# Designing a minibinder against a single-stranded DNA-binding protein

The target is a single-stranded DNA-binding protein from Acidithiobacillus, possibly one domain of the full protein. Such proteins coat and protect exposed single strands of DNA.

Target sequence: MFSKNNAEVIGFLGNDPEVRYSPSGNGVANLRVATSERRKNKDGDYEDHTEWHAVVVLGKQVEHVAKLRKGAYILVEGRLQTRKWQDKEGADRYTTEIVANRVGFLEKKSATDADNEPASEEEGF

The site consists mainly of β-strands, with some adjoining loops, and mixes hydrophobic, polar and charged side chains. The binder is a helical protein of 94 residues.

Starting binder: GKKFSKNQLAIAVEIFKYYMKNGGKLDDDVYYRAIVEDKEYSKEERERIVKEARKLLRDIKKEFKKNPKEVLKQAREAGLSKVDIVRLEIILEE

All structures and outcomes here reflect how a prediction model sees the interface, and none comes from an experiment. Each variant is made from and compared with the incumbent, the best design so far. Mutations are always in the binder.

## Glu14Lys and Ile90Val

This pair is expected to reduce affinity sharply. In the starting design, Glu14 on helix 1 forms a salt bridge with target Arg83 and a hydrogen bond with Trp85. Ile90 on helix 5 covers target Arg20, Ser22 and Val28. Charge reversal and lost bulk could both matter, but the variant has no reliable pose to inspect.

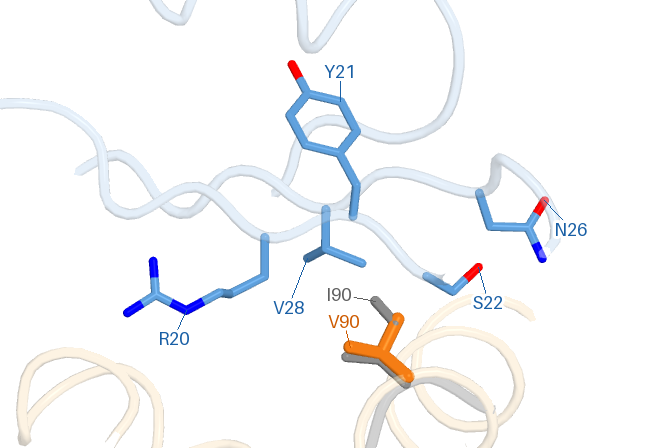
Ile90Val near target Arg20, Ser22 and Val28, with the old side chain in gray, the new in orange and the target in blue. In every panel, a dashed line is a polar contact in that particular model; the discussion ignores those that don't recur across predictions.

## Glu14Arg and Arg87Lys

Together these are computed to be strongly unfavorable, and the binder cannot be placed with confidence. Arginine at 14 would bring like charge toward target Arg83. On helix 5, lysine keeps the charge that pairs Arg87 with target Glu97, though with less reach.

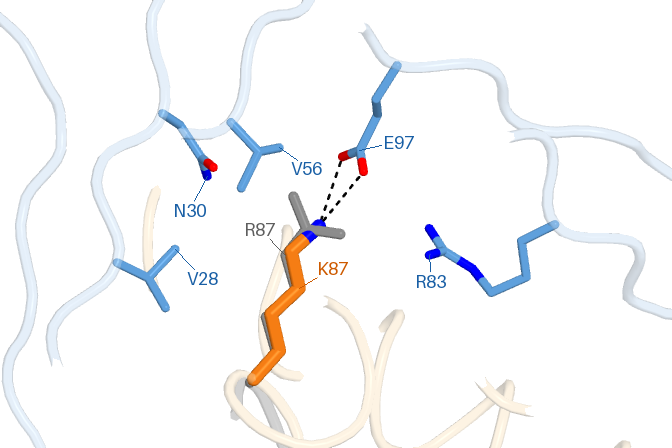
Arg87Lys with target Arg83 and Glu97.

## Asn7Tyr, Glu14Tyr, Val86Leu and Ile90Val

These mutations are expected to hurt badly, leaving the binding mode uncertain. They remove the amide of Asn7, which hydrogen-bonds to the backbone of target Gln86, and the acid at 14. They also resize hydrophobic contacts, including that of Val86 with target Leu58. No single cause can be separated out.

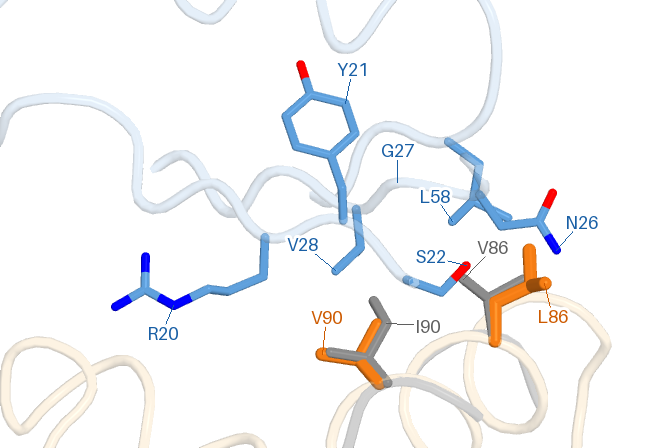
Ile90Val and Val86Leu, laid onto the earlier design's pose, near target Arg20, Val28 and Leu58.

## Lys39Glu and Glu45Phe

This variant is expected to reduce affinity. Loop residue 39 trades a salt bridge with target Asp87 for one with Arg93. On helix 3, phenylalanine gives up Glu45's salt bridge to target Lys88 and only grazes target Glu89. Binder Tyr41 also loses its hydrogen bond to that glutamate, so the new pairing apparently fails to cover the losses.

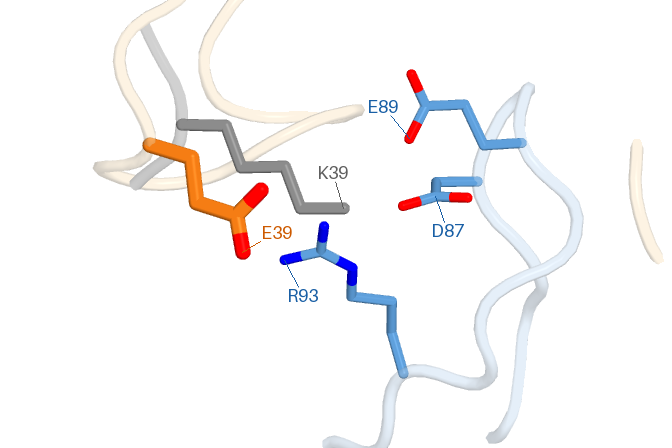
Lys39Glu among target Asp87, Glu89 and Arg93.

## Lys17Ala and Glu89Gln

The pair is computed to be favorable and becomes the incumbent. Binder Lys17 only brushed target Arg83 and Thr95, so alanine sacrifices little and may relieve repulsion from the arginine. Gln89 loses the glutamate's hydrogen bonds to target Ser24 and Asn26, while binder Ile11 gains contact with target Trp85. The contacts do not clearly explain the gain.

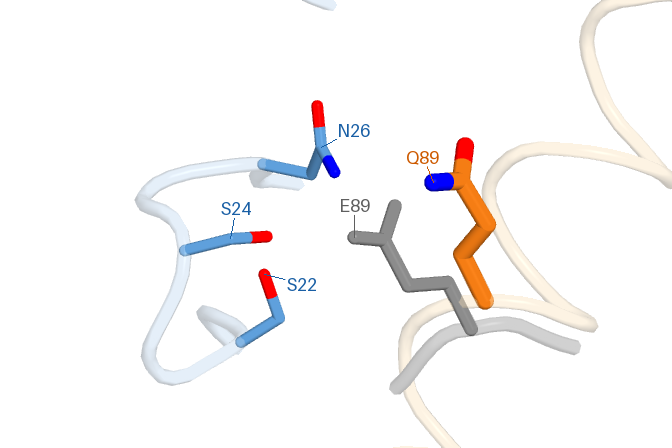
Glu89Gln beside target Ser22, Ser24 and Asn26.

## Ile11Leu and Glu14Asp

Although chemically conservative, these mutations are expected to hurt severely. Both original residues lie against target Trp85, and Glu14 also pairs with Arg83. Aspartate may be too short and leucine the wrong shape, but no dependable pose is available to check either idea.

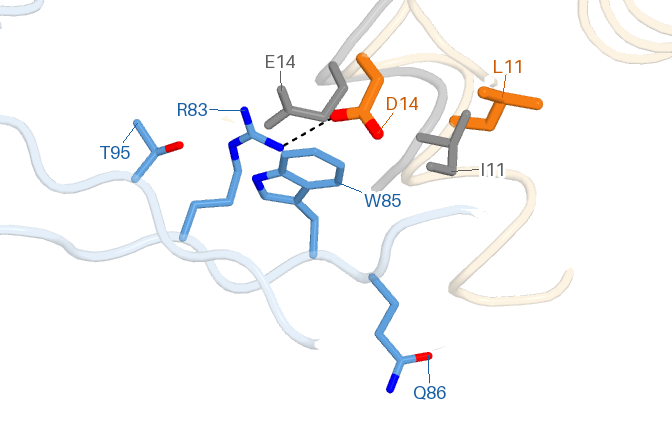
Glu14Asp and Ile11Leu near target Arg83 and Trp85.

## Ile35Leu, Glu37Arg, Val86Pro and Ile90Leu

This set is computed to be unfavorable. Leu35 preserves a backbone hydrogen bond with target Lys88, and Leu90 still covers target Ser22 and Val28. Arg37 finds hydrogen bonds to target Tyr94 and Thr95 but loses the salt bridge with Arg93. Pro86 gives up target Leu58 and, lacking a backbone NH, may disturb helix 5.

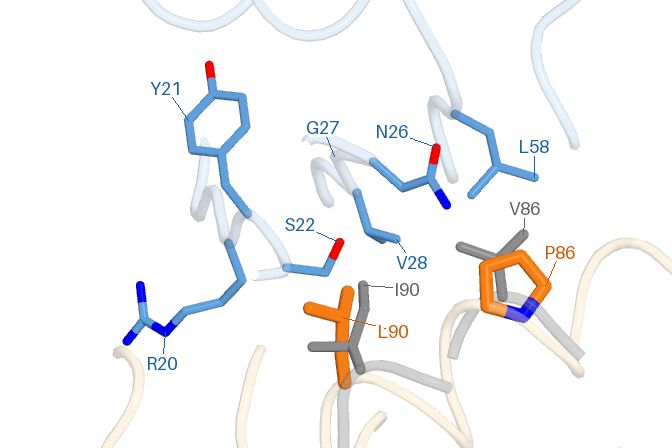
Ile90Leu and Val86Pro with target Ser22, Val28 and Leu58.

## Gln89Glu and Glu93Ser

Affinity is expected to stay about the same, so the incumbent stands. The restored binder Glu89 recovers its hydrogen bonds to target Ser24 and Asn26. Ser93 still touches target Pro23 but loses the bonds Glu93 made to Ser22 and Ser24. One acid may be substituting for the other at this serine-rich turn.

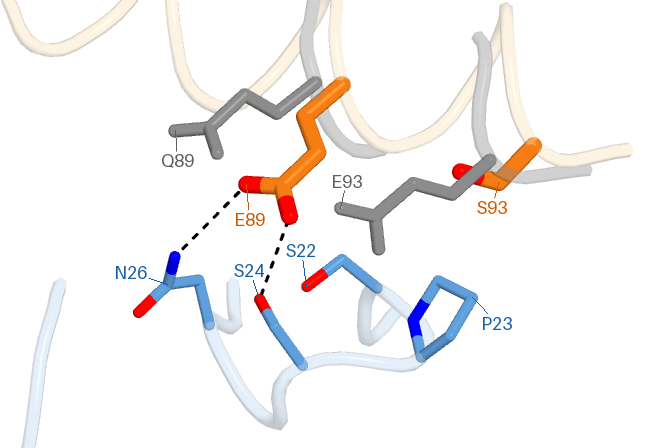
Glu93Ser and Gln89Glu at target Ser22, Pro23, Ser24 and Asn26.

## Ala10Asn, Val13Ile, Glu14Arg and Gln89Glu

The combination is expected to reduce affinity. Asn10 adds a hydrogen bond to the backbone of target Lys84, binder Glu89 bonds to target Asn26, and Ile13 remains peripheral. Arg14 stays against target Trp85 but loses the salt bridge to Arg83, which plausibly outweighs the additions.

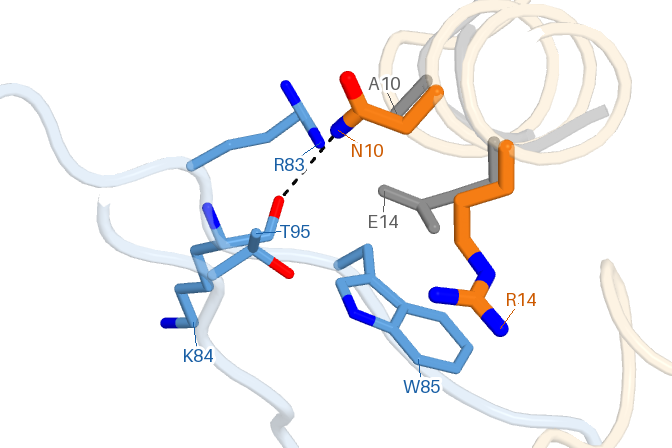
Ala10Asn and Glu14Arg beside target Arg83, Lys84 and Trp85.

## Val13Tyr and Tyr19Phe

These helix 1 mutations are expected to hurt. Tyr13 lies along target Arg83 and hydrogen-bonds to the Lys84 backbone, while Phe19 keeps the contact with target Arg20. The local contacts do not account for the decline. Elsewhere, binder Met20 loses target Asn30 and binder Glu45 loses close contact with target Lys88, perhaps reflecting a shifted fit.

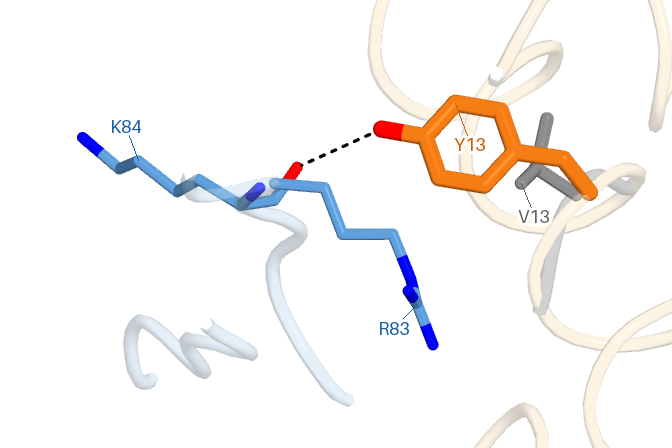
Val13Tyr with target Arg83 and Lys84.

## Asn7Ser and Ile90Ser

A large reduction in affinity is expected here, and no convincing pose emerges. Serine at 7 may fall short of the target Gln86 backbone. At 90, it replaces a hydrophobic side chain spanning target Ser22, Asn26, Gly27 and Val28, probably leaving that surface poorly covered.

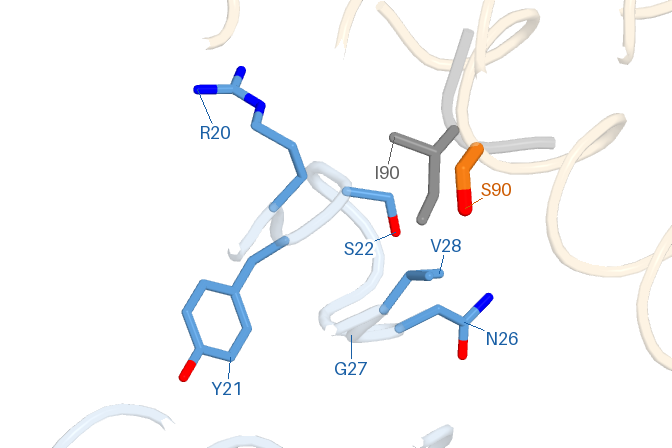
Ile90Ser near target Ser22, Asn26, Gly27 and Val28.

## Lys3Asn, Glu14Gln, Ala17Gln and Ile35Met

These mutations are expected to enhance affinity, and all carry into the new incumbent. Gln14 keeps glutamate's length, stays against target Trp85 and hydrogen-bonds to Arg83, so a charge is evidently not required here. Gln17 reaches target Asn30, as does binder Arg87, and binder Asp84 regains a salt bridge with target Arg83. Met35 retains the backbone bond to target Lys88, while Asn3 makes no lasting contact. The richer polar network may explain the gain, though no mutation can take sole credit.

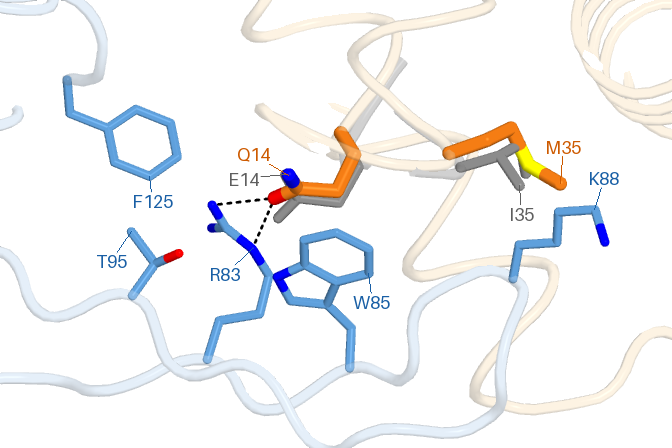
Glu14Gln and Ile35Met with target Arg83, Trp85 and Lys88.

## Gln14Lys, Glu37Thr, Glu93Gln and Glu94Lys

This variant is computed to be unfavorable. Lys14 loses the hydrogen bond to target Arg83, and Gln93 loses the one to target Ser22. Thr37 replaces a salt bridge to target Arg93 with hydrogen bonds to Asp87 and Arg93, while Lys94 stays clear of the target. A positive charge facing target Arg83 is again a likely liability.

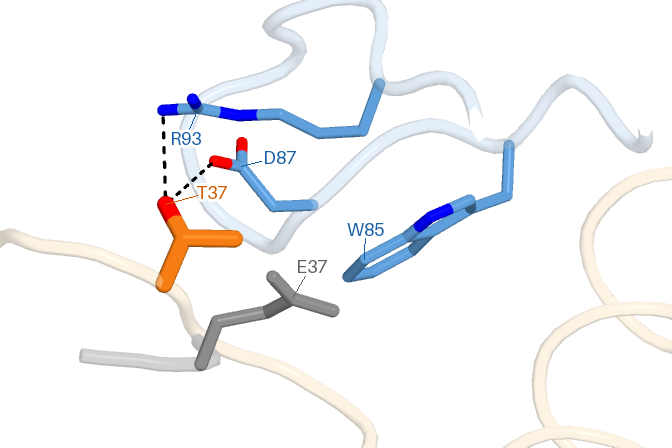
Glu37Thr among target Trp85, Asp87 and Arg93.

## Phe16Leu, Met20Phe, Ser81Ile and Glu93His

The set is expected to hurt greatly. Leu16 loses target Arg20 and Val28, and Phe20 no longer touches target Val19. Ile81 and His93 give up hydrogen bonds to target Gln81 and Ser22, respectively. Binder Tyr19 and Gly23 also release target Arg20, suggesting that a rigid ring at 20 may seat the end of helix 1 less well than flexible methionine.

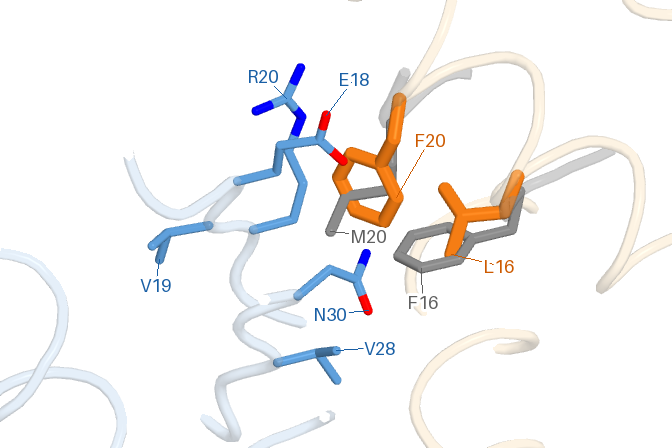
Met20Phe and Phe16Leu near target Glu18, Val19, Arg20 and Val28.

## Ala10Leu and Phe16Val

This pair is expected to help and becomes the incumbent. Ala10 only grazed target Trp85, whereas Leu10 rests against both Trp85 and Arg83, whose ring and aliphatic stem suit a hydrophobic partner. Val16 loses the phenylalanine's contacts, but binder Met20, Val86 and Arg87 now meet target Val28. Since Leu16 lost those contacts too, that loss alone seems unlikely to explain the previous variant's decline.

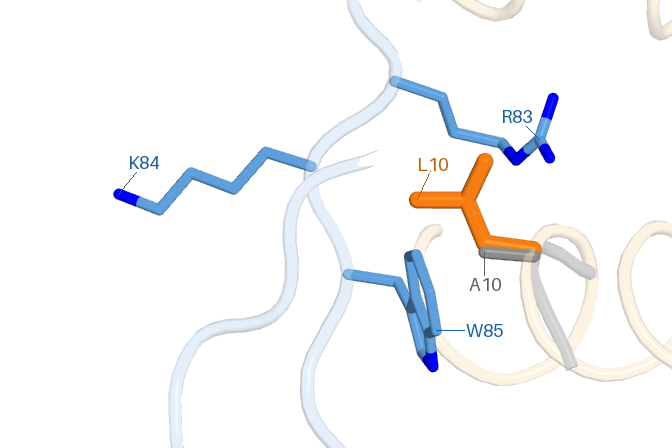
Ala10Leu beside target Arg83, Lys84 and Trp85.

## Lys21Pro, Gly24Gln, Val83Ile and Arg87Gln

These are computed to be highly unfavorable, with no trustworthy placement of the binder. Lys21 and Gly24 have little target contact, but replacing them could distort helix 1 and the following loop. Isoleucine may crowd the spot Val83 fills against target Val56, Leu58 and Val99. Glutamine at 87 cannot keep the salt bridge to target Glu97.

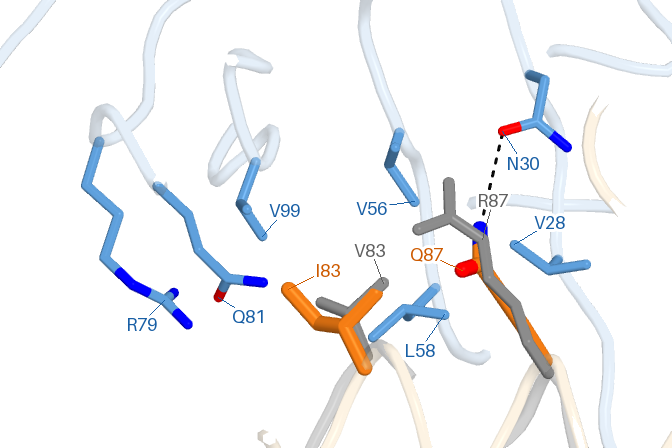
Val83Ile and Arg87Gln near target Asn30, Val56, Leu58 and Val99.

## Lys21Arg and Arg87Lys

Both swaps preserve charge, yet together they are expected to reduce affinity. Position 21 still only skims target Glu18. Lys87 keeps the salt bridge to target Glu97 but loses the hydrogen bond to Asn30 and contact with Val28 and Val56. Arginine's broad guanidinium group seems to supply more than charge.

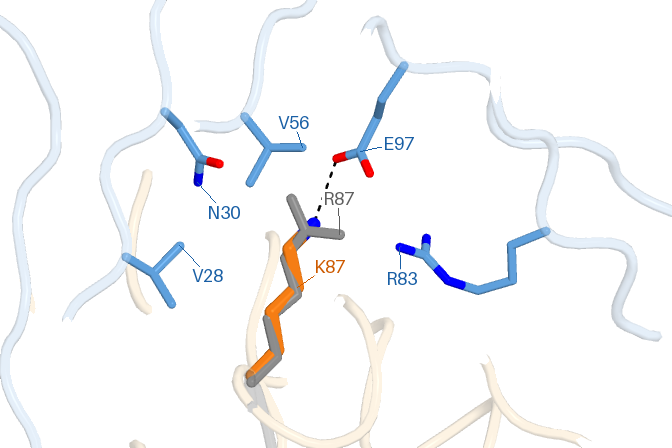
Arg87Lys with target Val28, Asn30, Val56 and Glu97.

## Tyr41Pro and Glu93Thr

Affinity is expected to fall steeply with this pair. Pro41 abandons the tyrosine's hydrogen bond and packing with target Glu89, and binder Glu45 loses its salt bridge to target Lys88. Thr93 touches target Pro23 but no longer bonds to Ser22 or Ser24. Unlike in the neutral Glu93Ser variant, there is no glutamate at binder position 89 to compensate, which may add to the cost.

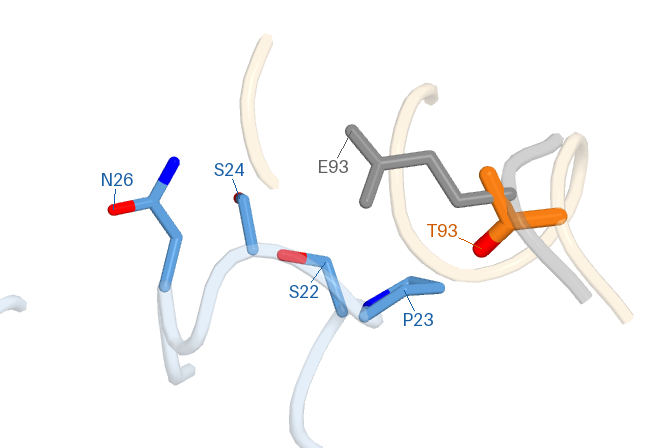
Glu93Thr at target Ser22, Pro23 and Ser24.

## Asn7Leu, Ile11Thr, Gln14Arg and Ile90Val

This combination is expected to hurt. Leu7 touches target Gln86 without bonding to its backbone, Thr11 loses a marginal contact, and Arg14 drops the hydrogen bond to target Arg83. Val90 keeps target Arg20 but loses Tyr21, Ser22 and Val28. The decline probably reflects several of these losses.

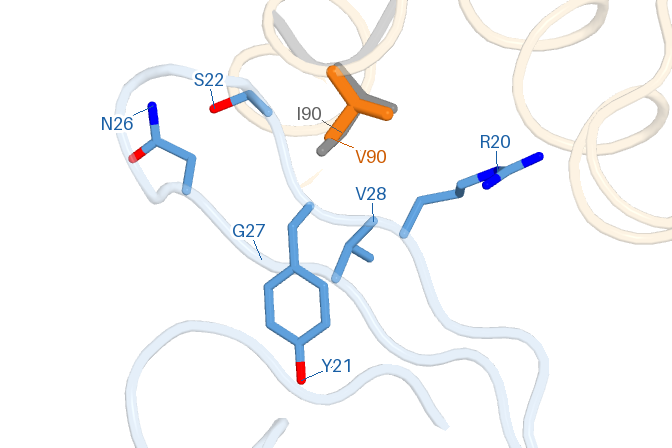
Ile90Val near target Arg20, Tyr21, Ser22 and Val28.

## The final design

The best design overall is the Ala10Leu and Phe16Val variant, which also carries Lys3Asn, Glu14Gln, Lys17Gln, Ile35Met and Glu89Gln relative to the start. It is computed to be far more favorable than the starting design, and its interface is predicted with confidence.

Final binder: GKNFSKNQLLIAVQIVQYYMKNGGKLDDDVYYRAMVEDKEYSKEERERIVKEARKLLRDIKKEFKKNPKEVLKQAREAGLSKVDIVRLQIILEE

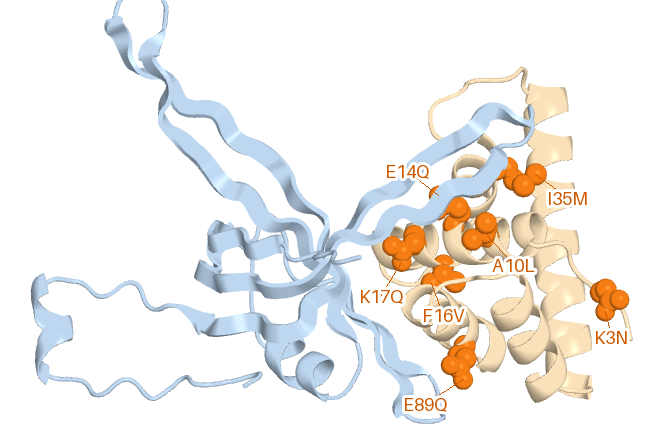
The final complex, with the target in pale blue, the binder in pale orange and side chains that differ from the start as orange spheres.

## What this target wants

Because mutations came in groups, these preferences are inferences. On helix 1, the predictions favor leucine at 10 and glutamine at 14 against target Arg83 and Trp85, with glutamate also workable at 14. They favor amides at 7 and 17 for hydrogen bonds to target Gln86 and Asn30, and flexible methionine at 20 over target Glu18 to Arg20.

On helix 5, they favor valines at 83 and 86 against the hydrophobic patch around target Leu58, and isoleucine at 90 over target Arg20 to Ser22 and Val28. Arginine at 87 combines packing with bonds to target Asn30 and Glu97. A glutamate at 93, or possibly 89, serves the turn around target Ser24.

Around the charged stretch from target Asp87 to Arg93, they favor keeping binder Glu37, Lys39, Tyr41 and Glu45, along with the backbone hydrogen bond from position 35.

The predictions argue against a positive charge at 14, a smaller residue at 90, any tested replacement of Arg87, and proline at 21, 41 or 86. Even swaps that preserve charge or hydrophobicity deserve caution, because length and shape appear to matter as well.